Researcher: The target is a thioredoxin domain-containing protein from Bacteroidota: MNIKLVNFEQLKPAYINNDDVLYVVNFWATWCGPCVKELPHFMEVYEEFKSNKKFKMILVSLDDSDNLETAVKSFIVRMNLKGEIYLLDDIKKMNEWIPAVNKDWSGSIPATLVIKNGQTLSFDSRELSKNELIERIEKYL

The starting nanobody, numbered sequentially along its chain, is: DVQLQESGGGLVQAGGSLRLSCAASGSSISNLNPGWWRQAPGKEREFVARIFFGRAQLLADSVKGRFTISIDSAENTLALQMNRLKPEDTAVYYCFAEGTDDYWGQGTQVTVSS

Co-folded model of the target and the binder:
């Protein structure tokens, strides 16, 4: 199981790159019911696109880091989560990094950022269907 | 199941203050990342303030320096202290909590007269 505990400055290089790769960044937590509903769709899309060198999926947990070795790792196994997985633990700077992810974001999850070459292509602070996710990927890939 | 009830709205002159309260039942409010949203007539609902993990605060730019958000764990309530109120703060204010689902209160009207 490959999950990294990061602050926001450590997270940014995971998806802010000038490499012409389409990054799909999903913010979730183990306690988030709508996240649980959408993540299987994200994993289906990951399996479909993972061999494309211009596509990358980044999963970012907003769980309390005290739960990393328990609830978070257990959830990753149970949901068969794949891709690059991070736990973002930067509670003290939430008023800085939440707007830095997207200007008007309230921090509500699930949220999905689609980004290429450091430029935000779409941001959704809601549950996405499989078709909605594919539509965003195909539009910009 | 979580239930949220707002109180403390009313009419106030510009420059004045109000304190909104949101009582939670069904769960501890500090575990729900609670906050406040508002909706002005003819506008979409907009974010005002939240507390994450019972301690980390996020405020919308339009209210920073004027509004303060806090939790009273003993009373299981969320508060919004609103100072130096402006007519553009006129709206229905909604308490929000994020648990297994999203929970909303019924709203309380705040009207700021010039």
């Amino acid at each position: 199981m490959n999950i990294k505990l990061v602050n926001f400055e450590q997270l940014k290089p995971a998806y802010i790159n000038n490499d012409d790769v389409l990054y799909v960044v999903n913010f979730w937590a183990t306690w988030c019911g709508p996240c649980v509903k959408e993540l299987p769709h994200f994993m289906e899309v990951y399996e479909e696109f993972k061999s494309n060198k211009k596509f990358k999926m980044i999963l970012v947990s907003l769980d309390d880091s005290d739960n990393l070795e328990t609830a978070v790792k257990s959830f990753i196994v149970r949901m068969n989560l794949k891709g690059e997985i991070y736990l973002l633990d930067d509670i003290k700077k939430m008023n800085e990094w939440i707007p830095a992810v997207n200007k008007d974001w309230s921090g509500s999850i699930p949220a999905t950022l689609v980004i290429k070459n450091g430029q935000t292509l779409s941001f959704d602070s809601r549950e996405l269907s499989k078709n909605e996710l594919i539509e965003r990927i195909e539009k910009y890939l | 199941d979580v239930q949220l009830q707002e109180s403390g709205g009313g009419l106030v002159q510009a420059g004045g203050s109000l304190r909104l309260s949101c009582a939670a039942s069904g769960s501890s409010i500090s575990n729900l990342n609670p906050g406040w949203w508002r909706q002005a007539p003819g506008k979409e609902r907009e974010f005002v303030a939240r507390i994450f993990f019972g301690r980390a605060q996020l405020l919308a730019d339009s209210v920073k320096g004027r509004f303060t958000i806090s939790i009273d764990s003993a009373e299981n309530t969320l508060a919004l202290q609103m100072n130096r109120l402006k007519p553009e703060d006129t709206a229905v204010y909604y308490c929000f909590a994020e648990g297994t689902d999203d929970y909303w209160g019924q709203g309380t009207q705040v009207t700021v007269s010039s």

Modeller: All structures here are computed, and each outcome reflects a predicted interface rather than a measured affinity.

Researcher: What do F53V and A56S do in the binder's CDR2? F53 rests against target D64, I91 and M94, and A56 against I91.

Modeller: The pair is computed to be unfavorable relative to the starting design, our reference. No reliable binding pose emerges. Valine is smaller and serine more polar, so either might weaken packing around target I91.

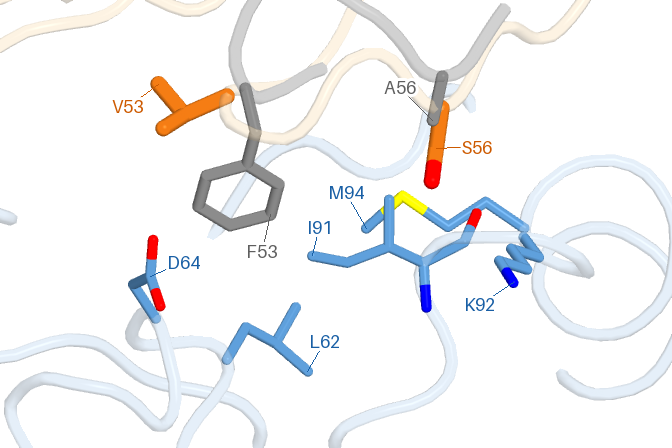
F53V and A56S overlaid on the reference pose near target D64, I91 and M94, with old side chains gray, new ones orange and target residues blue. Here and below, any dashes link polar atoms that lie close in one sampled model; the description keeps to bonds found in a majority of the models.

Researcher: And E98L in CDR3? The glutamate contacts target W31 and S108 and hydrogen-bonds to the I109 backbone.

Modeller: This substitution is expected to reduce affinity. The binder's placement becomes uncertain, plausibly because leucine's side chain cannot form that hydrogen bond.

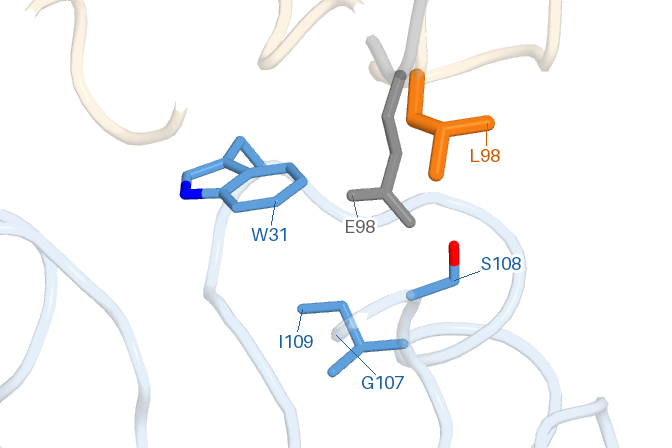
E98L overlaid on the reference pose near target W31, S108 and I109.

Researcher: Suppose F53V comes with Q57S, at a CDR2 position that only grazes target N95?

Modeller: That design is computed to be unfavorable, with no dependable pose. Both designs containing F53V fare poorly, which casts suspicion on valine without isolating it.

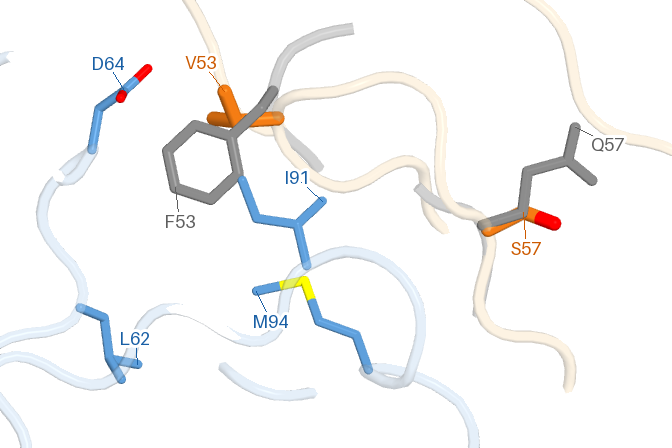
F53V and Q57S overlaid on the reference pose near target D64, I91 and M94.

Researcher: What about F52G with R55Y? In CDR2, F52 lies against target M94, I98 and G107, and R55 against I91.

Modeller: Together they are expected to reduce affinity. The new contacts are unresolved, but glycine removes a ring from a largely hydrophobic patch, a likely cost. Tyrosine's share is unknown.

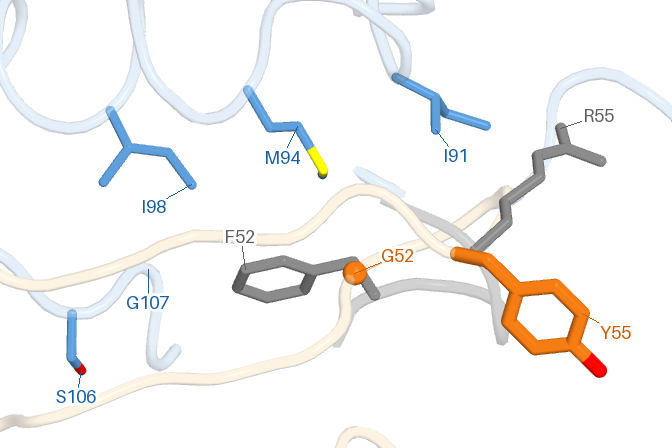
F52G and R55Y overlaid on the reference pose near target I91, M94 and I98.

Researcher: Binder R50, also in CDR2, touches target S106 and hydrogen-bonds to S108. How does R50N fare alongside Q57L?

Modeller: The combination is computed to be unfavorable and cannot be placed with confidence. Asparagine may be too short to reach target S108, though the leucine could also matter.

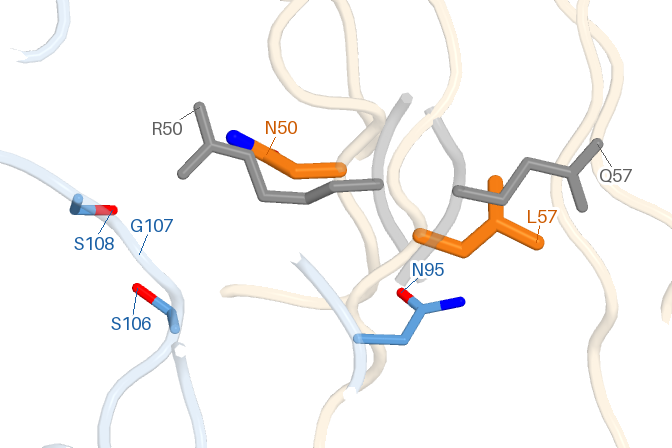
R50N and Q57L with target N95, S106 and S108.

Researcher: And N33L with A56K? N33, in CDR1, brushes target W31, while A56 sits against target I91.

Modeller: These are expected to reduce affinity. Without a trustworthy pose the cause is unclear, but lysine might crowd a spot that accommodates alanine, and leucine gives up a polar group.

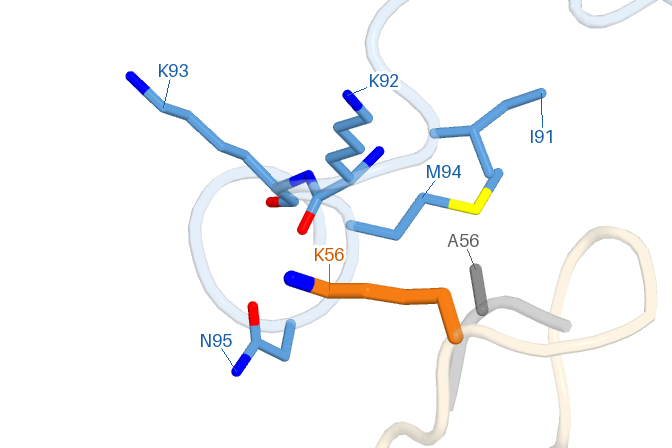
A56K overlaid on the reference pose near target I91, K92 and K93.

Researcher: What does R55F do alone, replacing the arginine that leans on target I91?

Modeller: It is computed to be roughly neutral, so the reference stays. Phenylalanine only skims I91, while binder F53 loses contact with target D64 and binder A56 with target I91. Those losses apparently cost little, or something offsets them.

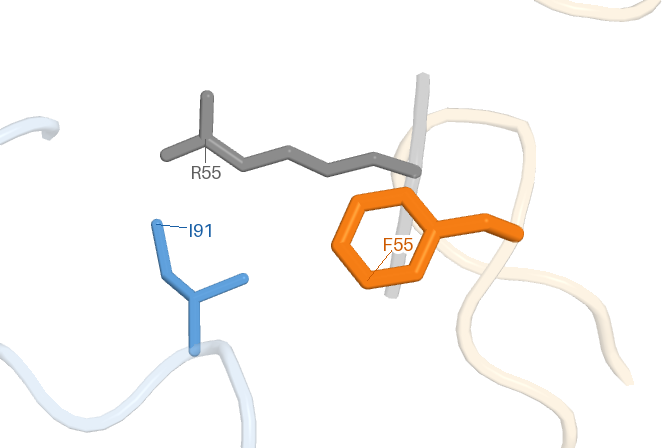
R55F beside target I91.

Researcher: How about R50P with Q57L, changing the binder's link to target S106 and S108 and its faint contact with N95?

Modeller: The result is computed to be unfavorable, and the pose is unsettled. Proline cannot supply arginine's hydrogen bond and may distort the backbone. Both this design and the R50N one include Q57L, however, so the blame cannot be divided.

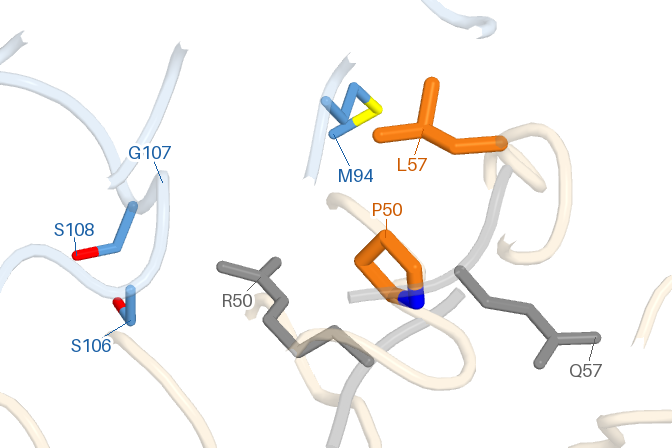
R50P and Q57L with target M94, S106 and S108.

Researcher: What happens with F53R, where the binder's ring meets target D64, I91 and M94?

Modeller: It is expected to enhance affinity, and this design becomes the reference. Arginine keeps contact with target D64 and I91, gives up M94, and forms salt bridges with D64 and D89. It probably suits this acidic edge because its hydrocarbon stem can still pack while its tip pairs with carboxylates.

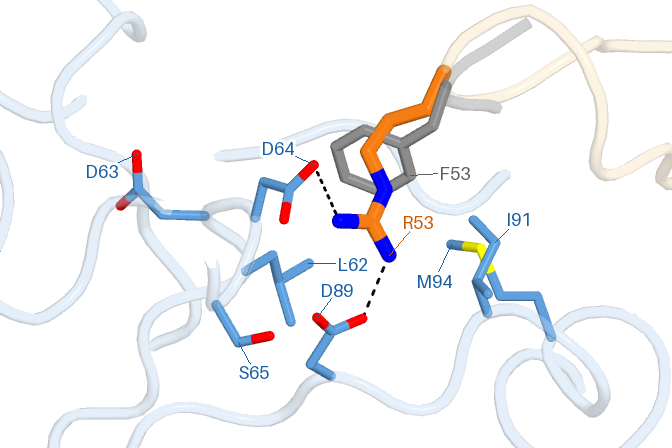
F53R with target D64, D89, I91 and M94.

Researcher: On that background, what of R50Y with E98K? Binder R50 hydrogen-bonds to target S108, and binder E98 to the target's I109 backbone.

Modeller: They are expected to reduce affinity sharply. No credible pose remains. Both hydrogen bonds may be disrupted: tyrosine has a different shape from arginine, and lysine replaces an acceptor with a positively charged donor.

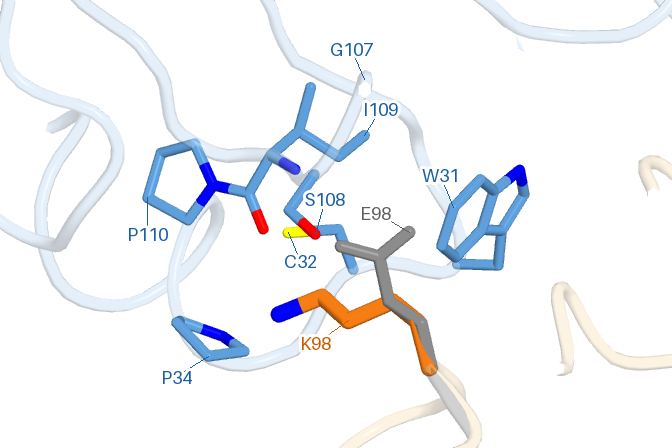
E98K overlaid on the reference pose near target W31, S108 and I109.

Researcher: And N33Y alone, where the binder's asparagine just reaches target W31?

Modeller: That substitution is computed to be unfavorable. Yet tyrosine lies against W31 and hydrogen-bonds to it, and binder E98 gains a hydrogen bond to target S108. The contacts do not explain this outcome.

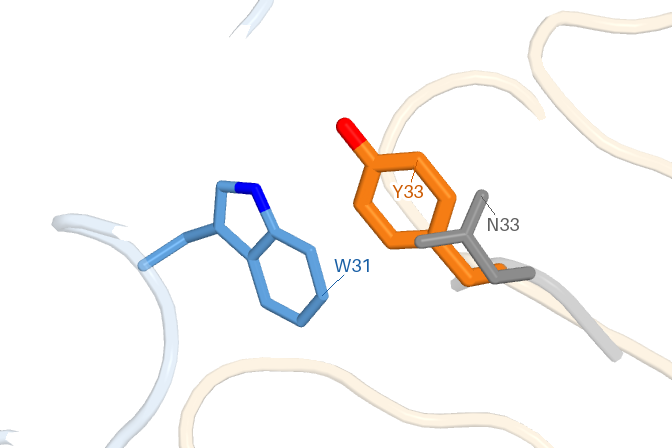
N33Y beside target W31.

Researcher: What about F52G with E98T? These replace the ring by target M94 and the glutamate touching target W31, S108 and I109.

Modeller: This design is computed to be strongly unfavorable, and its binding geometry is uncertain. Glycine probably leaves a gap, and threonine may fall short of the target's I109 backbone.

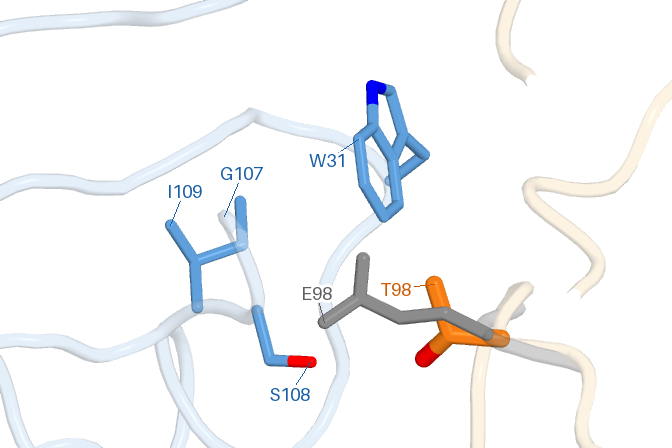
E98T overlaid on the reference pose near target W31, S108 and I109.

Researcher: Take E98Q with T100S in CDR3. E98 has those same contacts, and T100 shares a backbone-to-backbone hydrogen bond with target G33.

Modeller: The pair is expected to enhance affinity, and both join F53R in the reference. Glutamine keeps the bond to the target's I109 backbone and fits against S108 and I109, leaving W31. Serine loses the target G33 bond and only brushes W31, G33 and P34. A neutral amide may be easier to bury than a carboxylate, but neither substitution can be credited alone.

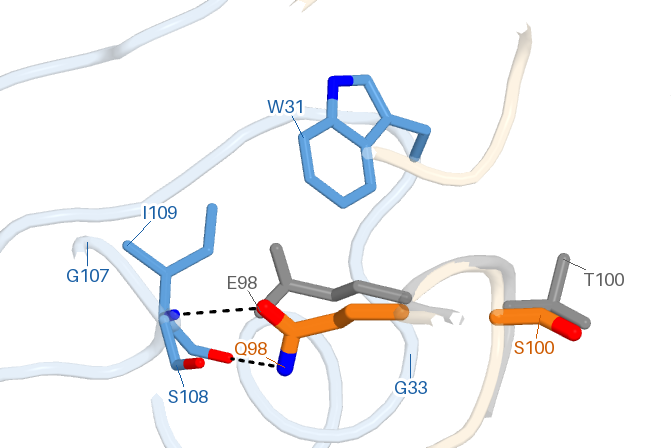
E98Q and T100S with target W31, G33, S108 and I109.

Researcher: How does N33Y do with A56G? In this reference, binder N33 grazes target W31, and binder A56 lightly meets target I91 and M94.

Modeller: Together they are computed to be favorable, and both carry forward. Tyrosine now nestles against target W31 and G107 and hydrogen-bonds to the G107 backbone, while glycine's contacts stay faint. Binder G99 gains a backbone hydrogen bond with target G33, binder R50 adds packing against target S108, and binder F52 trades target I98 for I91. Since N33Y alone is computed to be unfavorable on the earlier background, its fit may depend on glycine's flexibility or the altered CDR3.

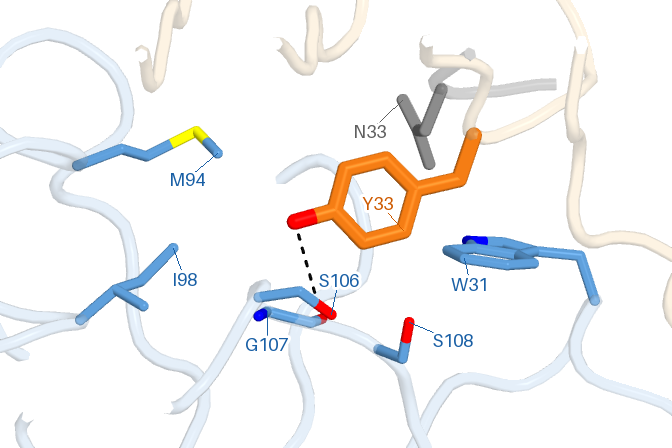
N33Y with target W31, G107 and S108.

Researcher: And R55P? That arginine now makes only glancing contact with target I91.

Modeller: Proline is expected to reduce affinity. It sits more fully against I91, binder F52 exchanges target I91 for I98 and G107, and binder Q98 gains packing with target I109. However, binder Y33 loses both its packing and its hydrogen bond with target G107. A stiffer CDR2 may shift the interface at that contact's expense.

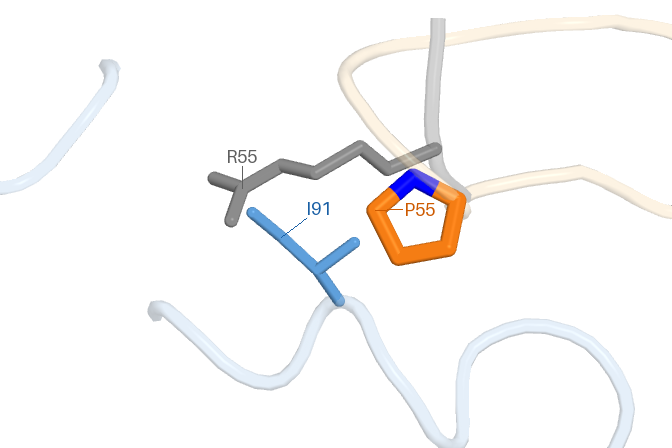
R55P beside target I91.

Researcher: What about Y33L with F52V? Binder Y33 engages target W31 and G107, and binder F52 rests on target W31, I91 and M94.

Modeller: These substitutions are expected to reduce affinity greatly, and no convincing pose is found. The smaller side chains probably cannot cover the same surface as the rings, and leucine has no hydroxyl to offer target G107.

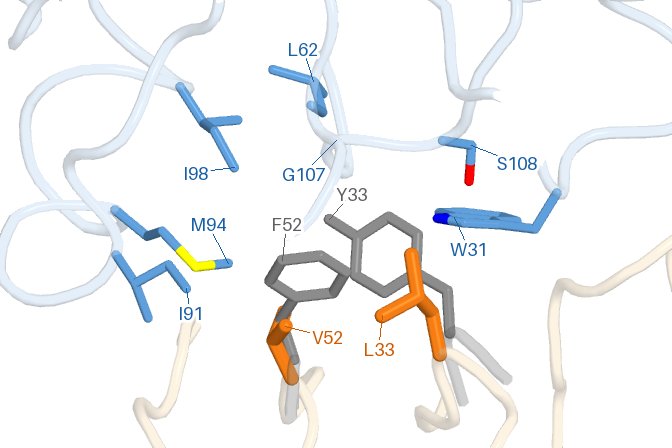
Y33L and F52V with target W31, I91, M94 and G107.

Researcher: Which design comes out best overall?

Modeller: The one carrying N33Y, F53R, A56G, E98Q and T100S. It is computed to be far more favorable than the start, with a confidently predicted interface: DVQLQESGGGLVQAGGSLRLSCAASGSSISNLYPGWWRQAPGKEREFVARIFRGRGQLLADSVKGRFTISIDSAENTLALQMNRLKPEDTAVYYCFAQGSDDYWGQGTQVTVSS

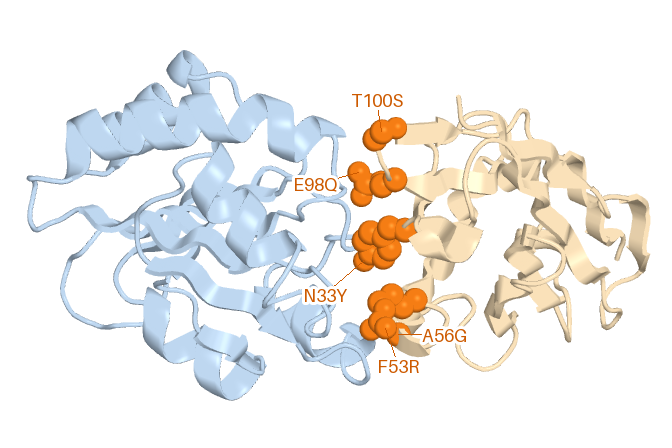
The final complex, with the target pale blue, the binder pale orange and side chains that differ from the start as orange spheres.

Researcher: So what does this target want from a binder?

Modeller: The predictions favor hydrophobic packing combined with well-placed polar groups. The clearest preference, isolated by a single substitution, is arginine at binder position 53, paired with target D64. They also favor keeping the binder's aromatic F52 against target W31, I91 and M94, its long donor R50 at target S108, and an acceptor of glutamine's length at position 98 for the target's I109 backbone. Much of that evidence comes from paired substitutions. Binder Y33, against target W31 and G107, is favored only in combination.

In the final model, binder L58 covers target N95, I98, P99 and S106, framework W37 and F47 meet target S106, and the binder's G99 backbone bonds to target G33, though none of these positions is varied.

The predictions disfavor designs that shrink binder positions 50, 52 or 53, put leucine, lysine or threonine at 98, or place proline at 55.